Q: The target is the Regulator of nucleoside diphosphate kinase from Algoriphagus.
Target sequence: MKLQLKESDYLIIRSLITNSKTQIPLNEKLKLEEEIQKSRIIKDRNFPPDVVCLGCRVEILDLNSMIKNTLIIVLPEEARIKEQKVSLFAPLAIALLGEKEGQIIQWKVQRGTLRLKIIKVEQAVD
Starting nanobody: DVQLVESGGGSVQAGGSLRLSCAASGRTSSIYLMAWFRQAPGKEREFVVAINWINGIASYADSVKGRFTISVDNAKDTVYLQMNSLKPEDTAVYYCAAVARRRRTYGYREYWGLGTQVTVSS

Modelled complex:
């Protein structure tokens, strides 16, 4: 499945993973490097409004528990769990990045695989 | 908003050098990174290099590694692209871009200059 990546996000991610002092677990770094190499880079003005990108508020539904969660994908230094601000490098954020509203993603956790439906994507606006 | 003005383009023989400048103005404190892209006639725009505005760490496209060097002068809010060992294939309009934080949200926005022509003759 081809990742749709907003051009500004591509530039930011490329900058972060090039920096040797960026603190990201190695397997997340390698996965992100692989995914951006496969991605289709889309100019910011052409980026679909229903695709997850940096700065998005994302509402997800766990299809097993039927529990809804909301998160905002932010830079690592901006992450604050109490405010539902999740680092771009967190495994859940990586799994959501570039996915479209209405899609179901499979997210592997220690206890198995969760099925999460993306209910709503709200992109940042000025 | 951020405004970008490129300069330093021109014509040079293959093997020569040019130095491009991109001066930023406006909300320059919101800039996260600066980048150069280029577009040759009949081709899609392609990434050349990006540099983090604060820490100066750069990421180069493979086609220019070892030949191009980017730097930042934060006192002048300007980035420079030193282009050495130029090839006819480097002929393009070079565009400066900035990725900046939005005012009220955690998102980012691109700003673009109008471009500067670089021509490399055989």
């Amino acid at each position: 499945m081809k990742l749709q990546l907003k051009e500004s996000d591509y530039l930011i991610i490329r900058s972060l993973i090039t920096n040797s002092k960026t603190q990201i677990p190695l397997n997340e770094k390698l996965k992100l490097e692989e995914e951006i190499q496969k991605s289709r880079i889309i100019k910011d003005r052409n980026f679909p409004p229903d695709v997850v990108c940096l700065g998005c508020r994302v509402e997800i539904l766990d299809l097993n528990s039927m529990i809804k969660n909301t998160l905002i994908i932010v830079l690592p230094e901006e992450a604050r769990i109490k405010e539902q601000k999740v680092s771009l490098f967190a495994p859940l954020a990586i799994a959501l990045l570039g996915e479209k509203e209405g899609q179901i993603i499979q997210w592997k956790v220690q206890r198995g695989t969760l099925r999460l439906k993306i209910i709503k994507v709200e992109q940042a606006v000025d | 908003d951020v405004q970008l003005v490129e300069s330093g383009g021109g014509s040079v023989q293959a093997g020569g050098s040019l130095r491009l400048s991109c001066a930023a103005s406006g909300r320059t404190s919101s800039i996260y990174l600066m980048a150069w892209f280029r577009q040759a006639p009949g081709k899609e725009r392609e990434f050349v290099v990006a540099i983090n505005w604060i820490n100066g760490i750069a990421s180069y496209a493979d086609s220019v590694k070892g030949r191009f060097t980017i730097s930042v002068d934060n006192a002048k809010d300007t980035v420079y692209l030193q282009m050495n060992s130029l090839k006819p294939e480097d002929t393009a309009v070079y565009y400066c871009a900035a990725v900046a934080r939005r005012r009220r949200t955690y998102g980012y926005r691109e700003y673009w200059g109008l471009g500067t022509q670089v021509t490399v003759s055989s």
Better and worse here are computed from predicted structures and interfaces; no affinity has been measured.

Q: Numbering runs straight along each chain. The first variant is Y32I/Y106F/E110F. In the starting design, Y32 in CDR1 rests against the target's I12 and L75. In CDR3, Y106 touches V74, E78 and K85, with an H-bond to K85, while E110 lies against E7, S8 and D44, two of them acidic like itself. Is the predicted effect on affinity positive, negative or null?

A: Negative, by a large margin. The model finds no pose it trusts, so there are no new contacts to read. Y106F removes a hydroxyl, which may cost the K85 H-bond, but three swaps came together and none can be singled out. The starting design remains the incumbent.

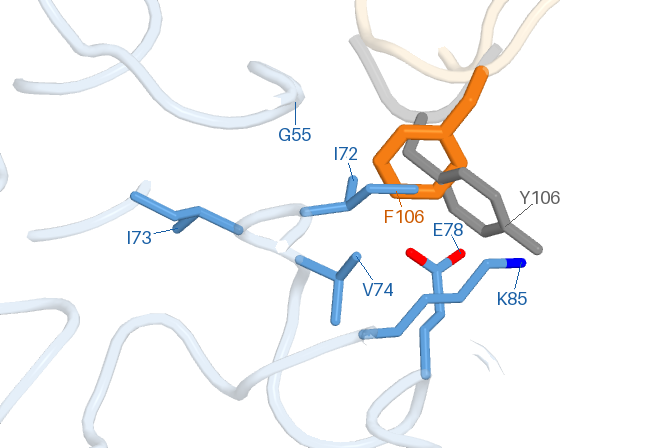
Y106F in close-up, with the old side chain gray, the new one orange, and the target's G55, I72, I73, V74, E78 and K85 blue. In every panel, a dashed line is a polar contact in that particular model; the text follows the consensus of the predictions, so the two can differ.

Q: Next is I54R/N55L, in CDR2. I54 has no lasting contact with the target, and N55 only grazes its N19. Claim: this variant is predicted to be a better binder than the incumbent. Agree or disagree?

A: Agree, it is predicted to bind better. Yet R54 still makes no lasting contact and L55 still just grazes N19, so the contacts don't explain the gain. Both swaps carry forward.

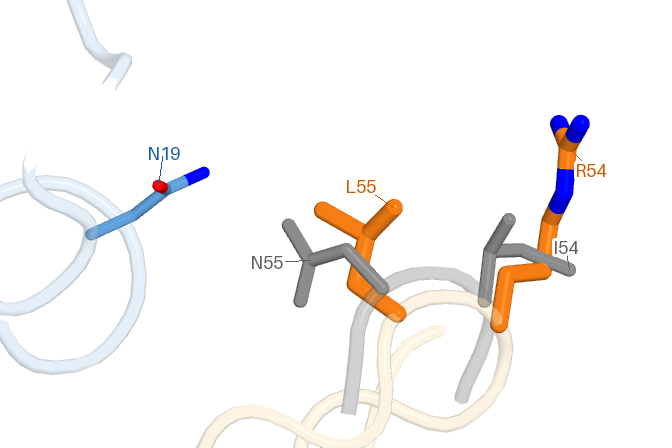
I54R and N55L in close-up, with the target's N19.

Q: On that new incumbent, take L33R/L55Y/I57R. L33 in CDR1 sits on the target's L11 and I12, L55 grazes N19, and I57 in CDR2 lies against N19. Does this variant favour or disfavour predicted binding?

A: It strongly disfavours it. No reliable pose emerges. One likely factor is L33R, which would put a charge where leucine met two greasy side chains, though the three swaps aren't separated. The incumbent stays.

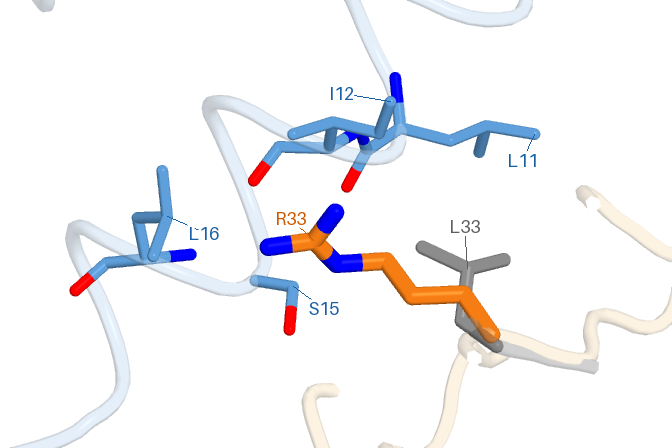
L33R laid onto the earlier design's pose, with the target's L11, I12, S15 and L16.

Q: Now a single swap, V99I. V99 in CDR3 nestles against the target's S8, L11 and I12. True or false: this variant is predicted to outperform the incumbent?

A: False, it is predicted to fall far short. I99 keeps all three neighbours, while S59 elsewhere loses its H-bond to the target's R14. Isoleucine is slightly bulkier than valine, so a tight fit may be disturbed, but the contact list alone doesn't account for so large a drop. V99 stays.

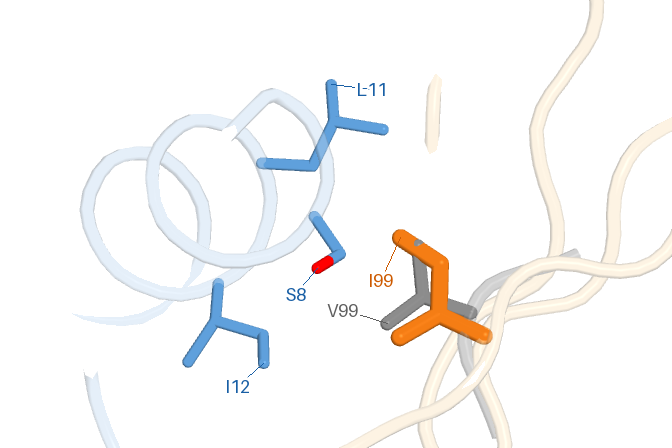
V99I in close-up, with the target's S8, L11 and I12.

Q: A58P/G107T/E110P comes next. A58 in CDR2 grazes the target's T18, and G107 in CDR3 grazes L54, G55 and A124. E110 still lies against E7, S8 and D44. Does the binder bind better with these swaps, by prediction?

A: No, worse. T107 gains fuller contact with G55 and A124, and P110 keeps E110's three neighbours, but L33 and F47 both lose L11. Proline stiffens a chain, so two of them may have shifted the loops; which swap matters most is unresolved. The incumbent is unchanged.

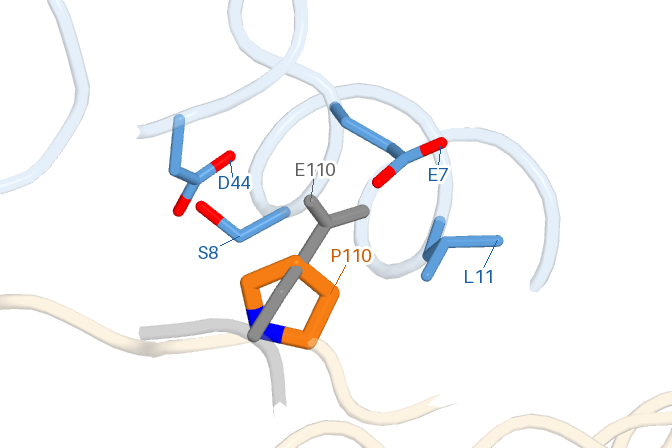
E110P in close-up, with the target's E7, S8, L11 and D44.

Q: Consider S59K/Y106F/E110V. S59 in CDR2 now H-bonds to the target's R14 and T18. Y106 and E110 keep the contacts described at the outset. What is the predicted binding consequence?

A: Decline, and a steep one. The pose is too uncertain to give contacts. S59K would place a positive charge near the target's R14, a plausible source of repulsion, but the other two swaps may contribute as much. None is kept.

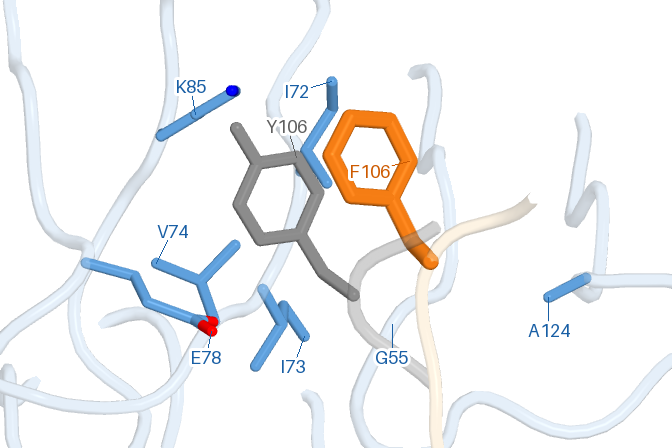
Y106F in close-up, with the target's G55, I72, I73, V74, E78, K85 and A124.

Q: L55N/I57S/E110F changes two CDR2 residues near the target's N19, one grazing it and one resting on it, plus E110 beside E7, S8 and D44. Is the predicted effect on affinity positive, negative or null?

A: Negative, and large. S57 gains an H-bond to N19, but N55 loses its slight contact. F110 trades D44 for L11, and V99 lets go of L11. Phenylalanine can't replace glutamate's polar interactions, which may hurt, though the bundle hides each swap's share. The incumbent holds.

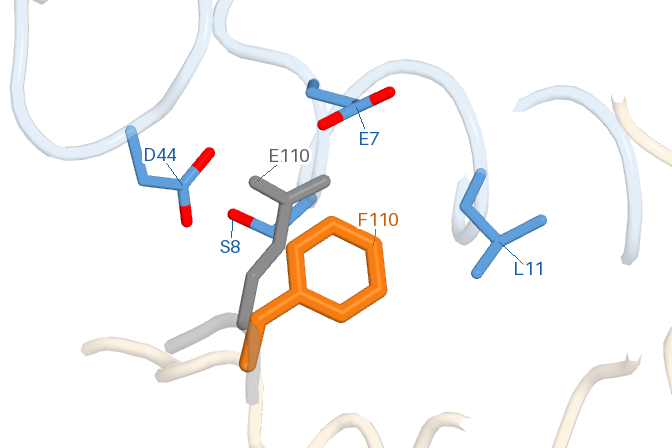
E110F in close-up, with the target's E7, S8, L11 and D44.

Q: Y32L is tried alone. In the incumbent, Y32 rests against the target's I12. Claim: it is predicted to be a better binder. Agree or disagree?

A: Disagree; it is predicted to bind far worse. The model no longer settles on a pose. With nothing else altered, the loss belongs to this swap: leucine is greasy too, but lacks tyrosine's ring and hydroxyl, and one or both seem to be needed. Y32 stays.

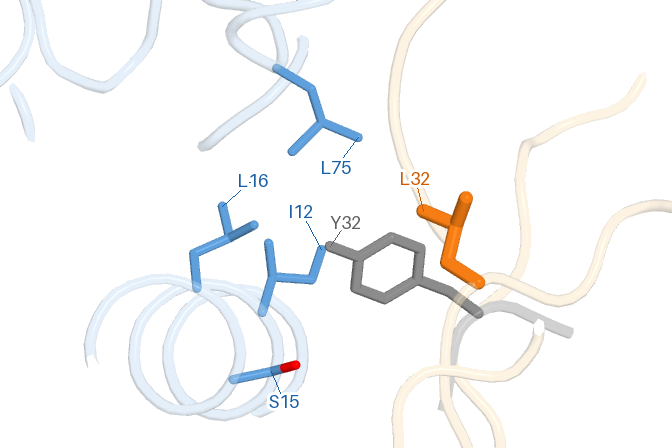
Y32L in close-up, with the target's I12, S15, L16 and L75.

Q: S59R/T105S/Y106V follows. S59 H-bonds to the target's R14 and T18, T105 in CDR3 touches A124, and Y106 spans V74, E78 and K85. Does this favour or disfavour predicted binding?

A: It disfavours it heavily, again without a dependable pose. Valine is much smaller than tyrosine and can't form its side-chain H-bond to K85, a likely handicap, though not one that can be isolated here. The incumbent stands.

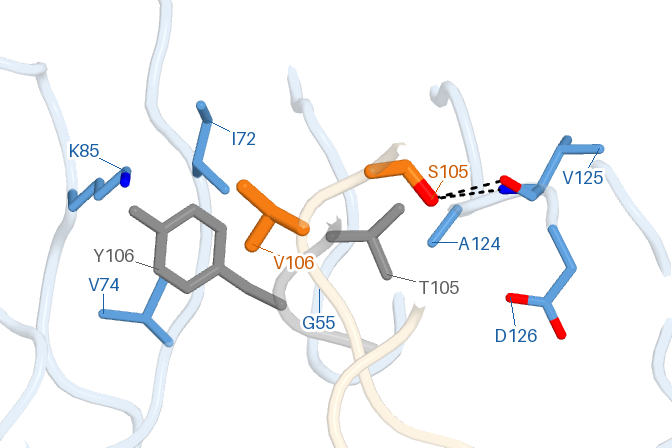
T105S and Y106V in close-up, with the target's G55, I72, V74, K85, A124, V125 and D126.

Q: I57G strips a side chain from CDR2, where I57 lies against the target's N19. True or false: it is predicted to outperform the incumbent?

A: True, it is predicted to do better. G57 merely grazes N19, but its neighbour L55 now rests on N19 and forms a backbone H-bond to K21, and N52 H-bonds to S15. Removing the bulk may let the loop settle closer. G57 joins the incumbent.

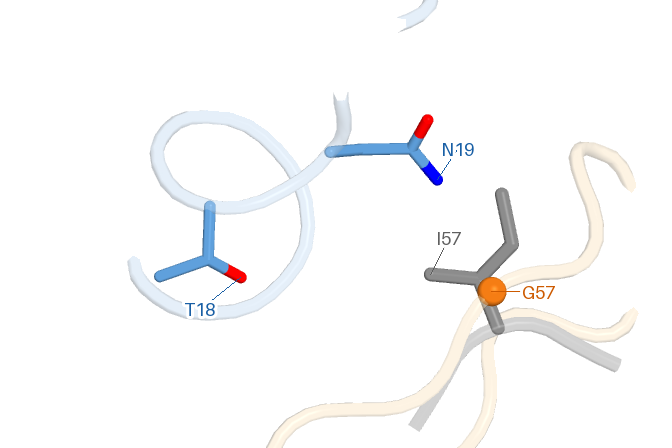
I57G in close-up, with the target's T18 and N19.

Q: V99I returns, paired with Y108F. V99 touches the target's S8, L11 and I12. Y108, also in CDR3, covers I12, L54 and L75 and makes a backbone H-bond to K6. Does the binder bind better, by prediction?

A: No, worse. Both new residues keep the side-chain neighbours of the old, but the backbone H-bond to K6 is gone, as are N52's H-bond to S15 and L55's contact with N19. V99I also failed alone, so it is the likelier burden. Neither swap is kept.

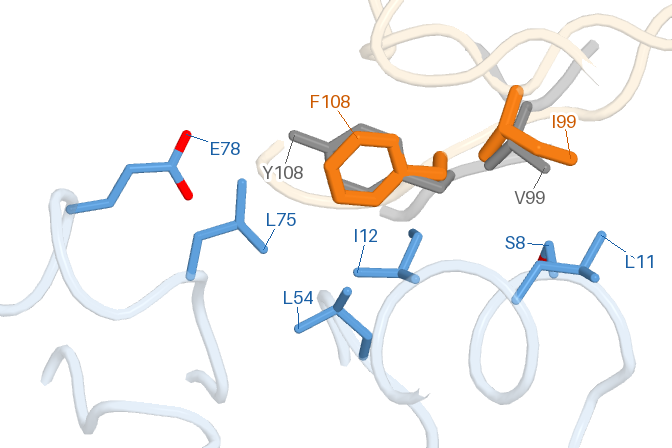
V99I and Y108F in close-up, with the target's S8, L11, I12, L54, L75 and E78.

Q: Y108F appears again, now with W53R and R104G. W53 in CDR2 and R104 in CDR3 have no lasting contact with the target, and Y108 is as just described. The predicted consequence?

A: Improvement. R53 and G104 still make no lasting contact, and F108 keeps everything Y108 had, including the backbone H-bond to K6. The contacts don't show where the gain comes from. All three swaps carry forward.

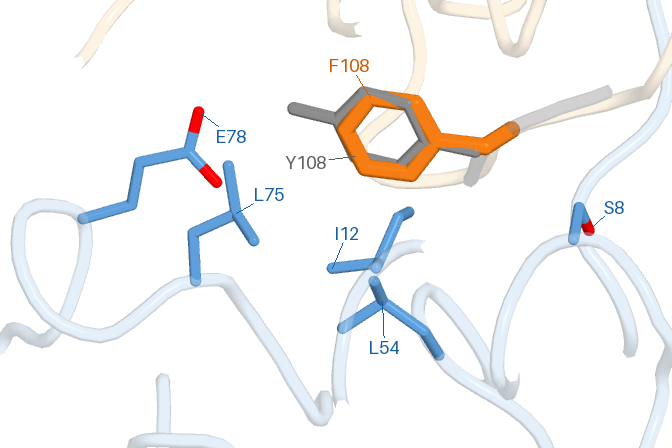
Y108F in close-up, with the target's S8, I12, L54, L75 and E78.

Q: L33V/Y106V/F108R alters three contact residues. L33 sits on the target's L11 and I12, Y106 now reaches I72 as well as V74, E78 and K85, and F108 covers I12, L54 and L75. Is the predicted effect on affinity positive, negative or null?

A: Negative, by a wide margin. V33 keeps its contacts. V106 retains only V74, adding G55, and loses the K85 H-bond. R108 gains a salt bridge with E78 but gives up L54 and the backbone H-bond to K6. The new salt bridge evidently doesn't offset the combined losses. The incumbent is unchanged.

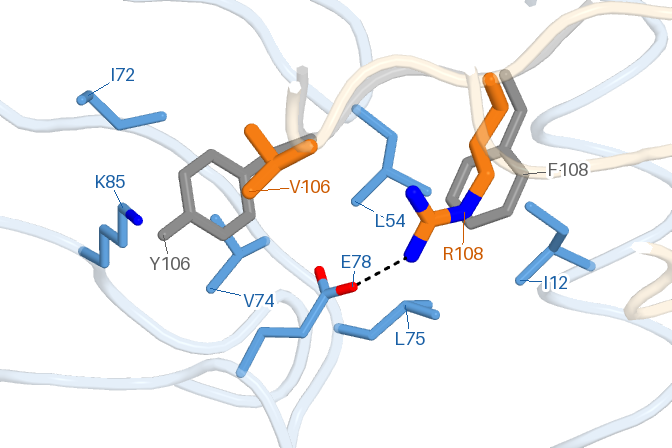
Y106V and F108R in close-up, with the target's I12, L54, I72, V74, L75, E78 and K85.

Q: Now L33H/L55R/G57S. L33 sits on the target's L11 and I12, L55 rests on N19 with a backbone H-bond to K21, and G57 grazes N19. Claim: it is predicted to be a better binder. Agree or disagree?

A: Disagree; it is predicted to be far worse. H33 touches S15 instead of L11 and I12, R55 loses its lasting contacts, and S57 still only grazes N19. Swapping greasy leucines for polar side chains probably suits these spots poorly, but the shares can't be divided. The incumbent stays.

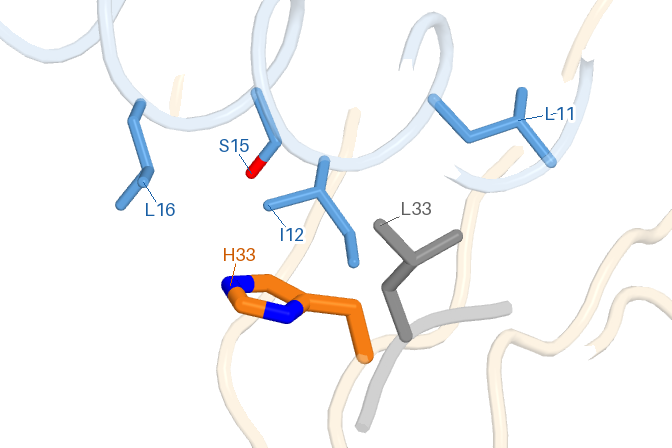
L33H in close-up, with the target's L11, I12, S15 and L16.

Q: F108Y restores the earlier tyrosine by itself. F108 covers the target's I12, L54 and L75, with a backbone H-bond to K6. Does it favour or disfavour predicted binding?

A: It does neither; the two come out about equal. Y108 keeps every one of those contacts, so the ring probably matters more than the hydroxyl. It also suggests that Y108F added little to the earlier three-swap gain. F108 is retained.

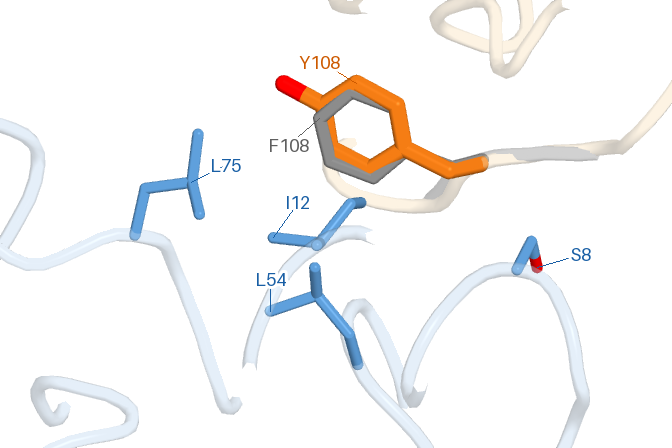
F108Y in close-up, with the target's S8, I12, L54 and L75.

Q: V99M/T105Q changes two CDR3 residues: V99 against the target's S8, L11 and I12, and T105 against A124. True or false: it is predicted to outperform the incumbent?

A: False, it is predicted to underperform. M99 loses L11. Q105 keeps A124 and adds a side-chain H-bond to the backbone of V125, but F108's backbone H-bond to K6 disappears. Methionine's longer chain may fit the valine site poorly, though T105Q can't be cleared. Neither is kept.

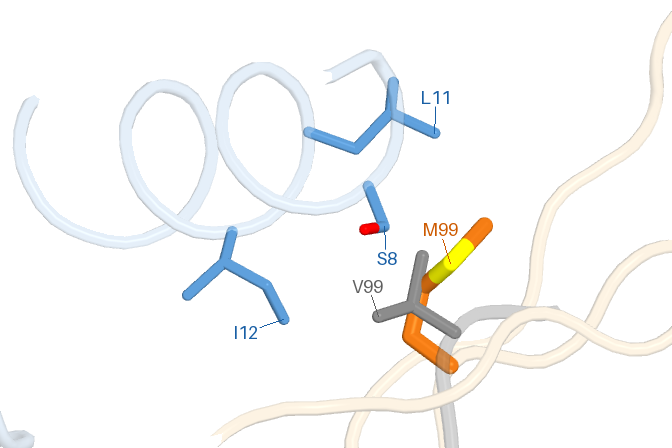
V99M in close-up, with the target's S8, L11 and I12.

Q: Which design is the overall best?

A: The incumbent carrying W53R, I54R, N55L, I57G, R104G and Y108F, which is predicted to be far better than the start.
Final design: DVQLVESGGGSVQAGGSLRLSCAASGRTSSIYLMAWFRQAPGKEREFVVAINRRLGGASYADSVKGRFTISVDNAKDTVYLQMNSLKPEDTAVYYCAAVARRRGTYGFREYWGLGTQVTVSS

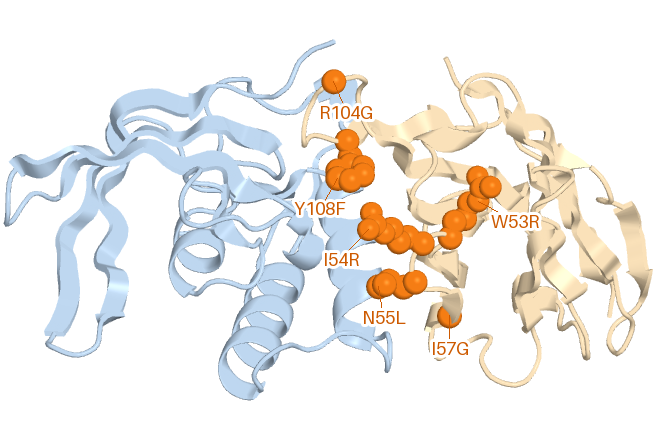
The whole final complex, with the target pale blue, the binder pale orange, and the side chains that differ from the start shown as orange spheres.

Q: What does this target want from a binder?

A: The predictions favor a greasy, closely fitted centre with polar contacts around it. On the binder, Y32, L33, V99 and F108 meet the target's L11, I12, L54 and L75. Position 32 wants tyrosine, since leucine alone fails badly. Position 99 wants valine: isoleucine alone is much worse, and methionine loses in a pair. Position 108 accepts phenylalanine or tyrosine equally. L33 looks best left greasy, though its replacements were all tested in bundles.

Around that centre, keep Y106, whose ring and K85 H-bond were lost or put at risk only in losing bundles. Keep E110 too: despite acidic neighbours, it H-bonds to D44's backbone in the final model, and every bundle replacing it loses. Binder arginines R45, R54, R101 and R102 pair with the target's E7, E77, E78 and D126, a sensible match of charges, though only position 54 was varied.

In CDR2, glycine at 57 beats isoleucine, and L55 then rests on N19. Avoid bulk at 57, charge or polarity at 33, and lysine or arginine at 59 near the target's R14; for these, the evidence comes mostly from bundles, so treat them as cautions rather than rules.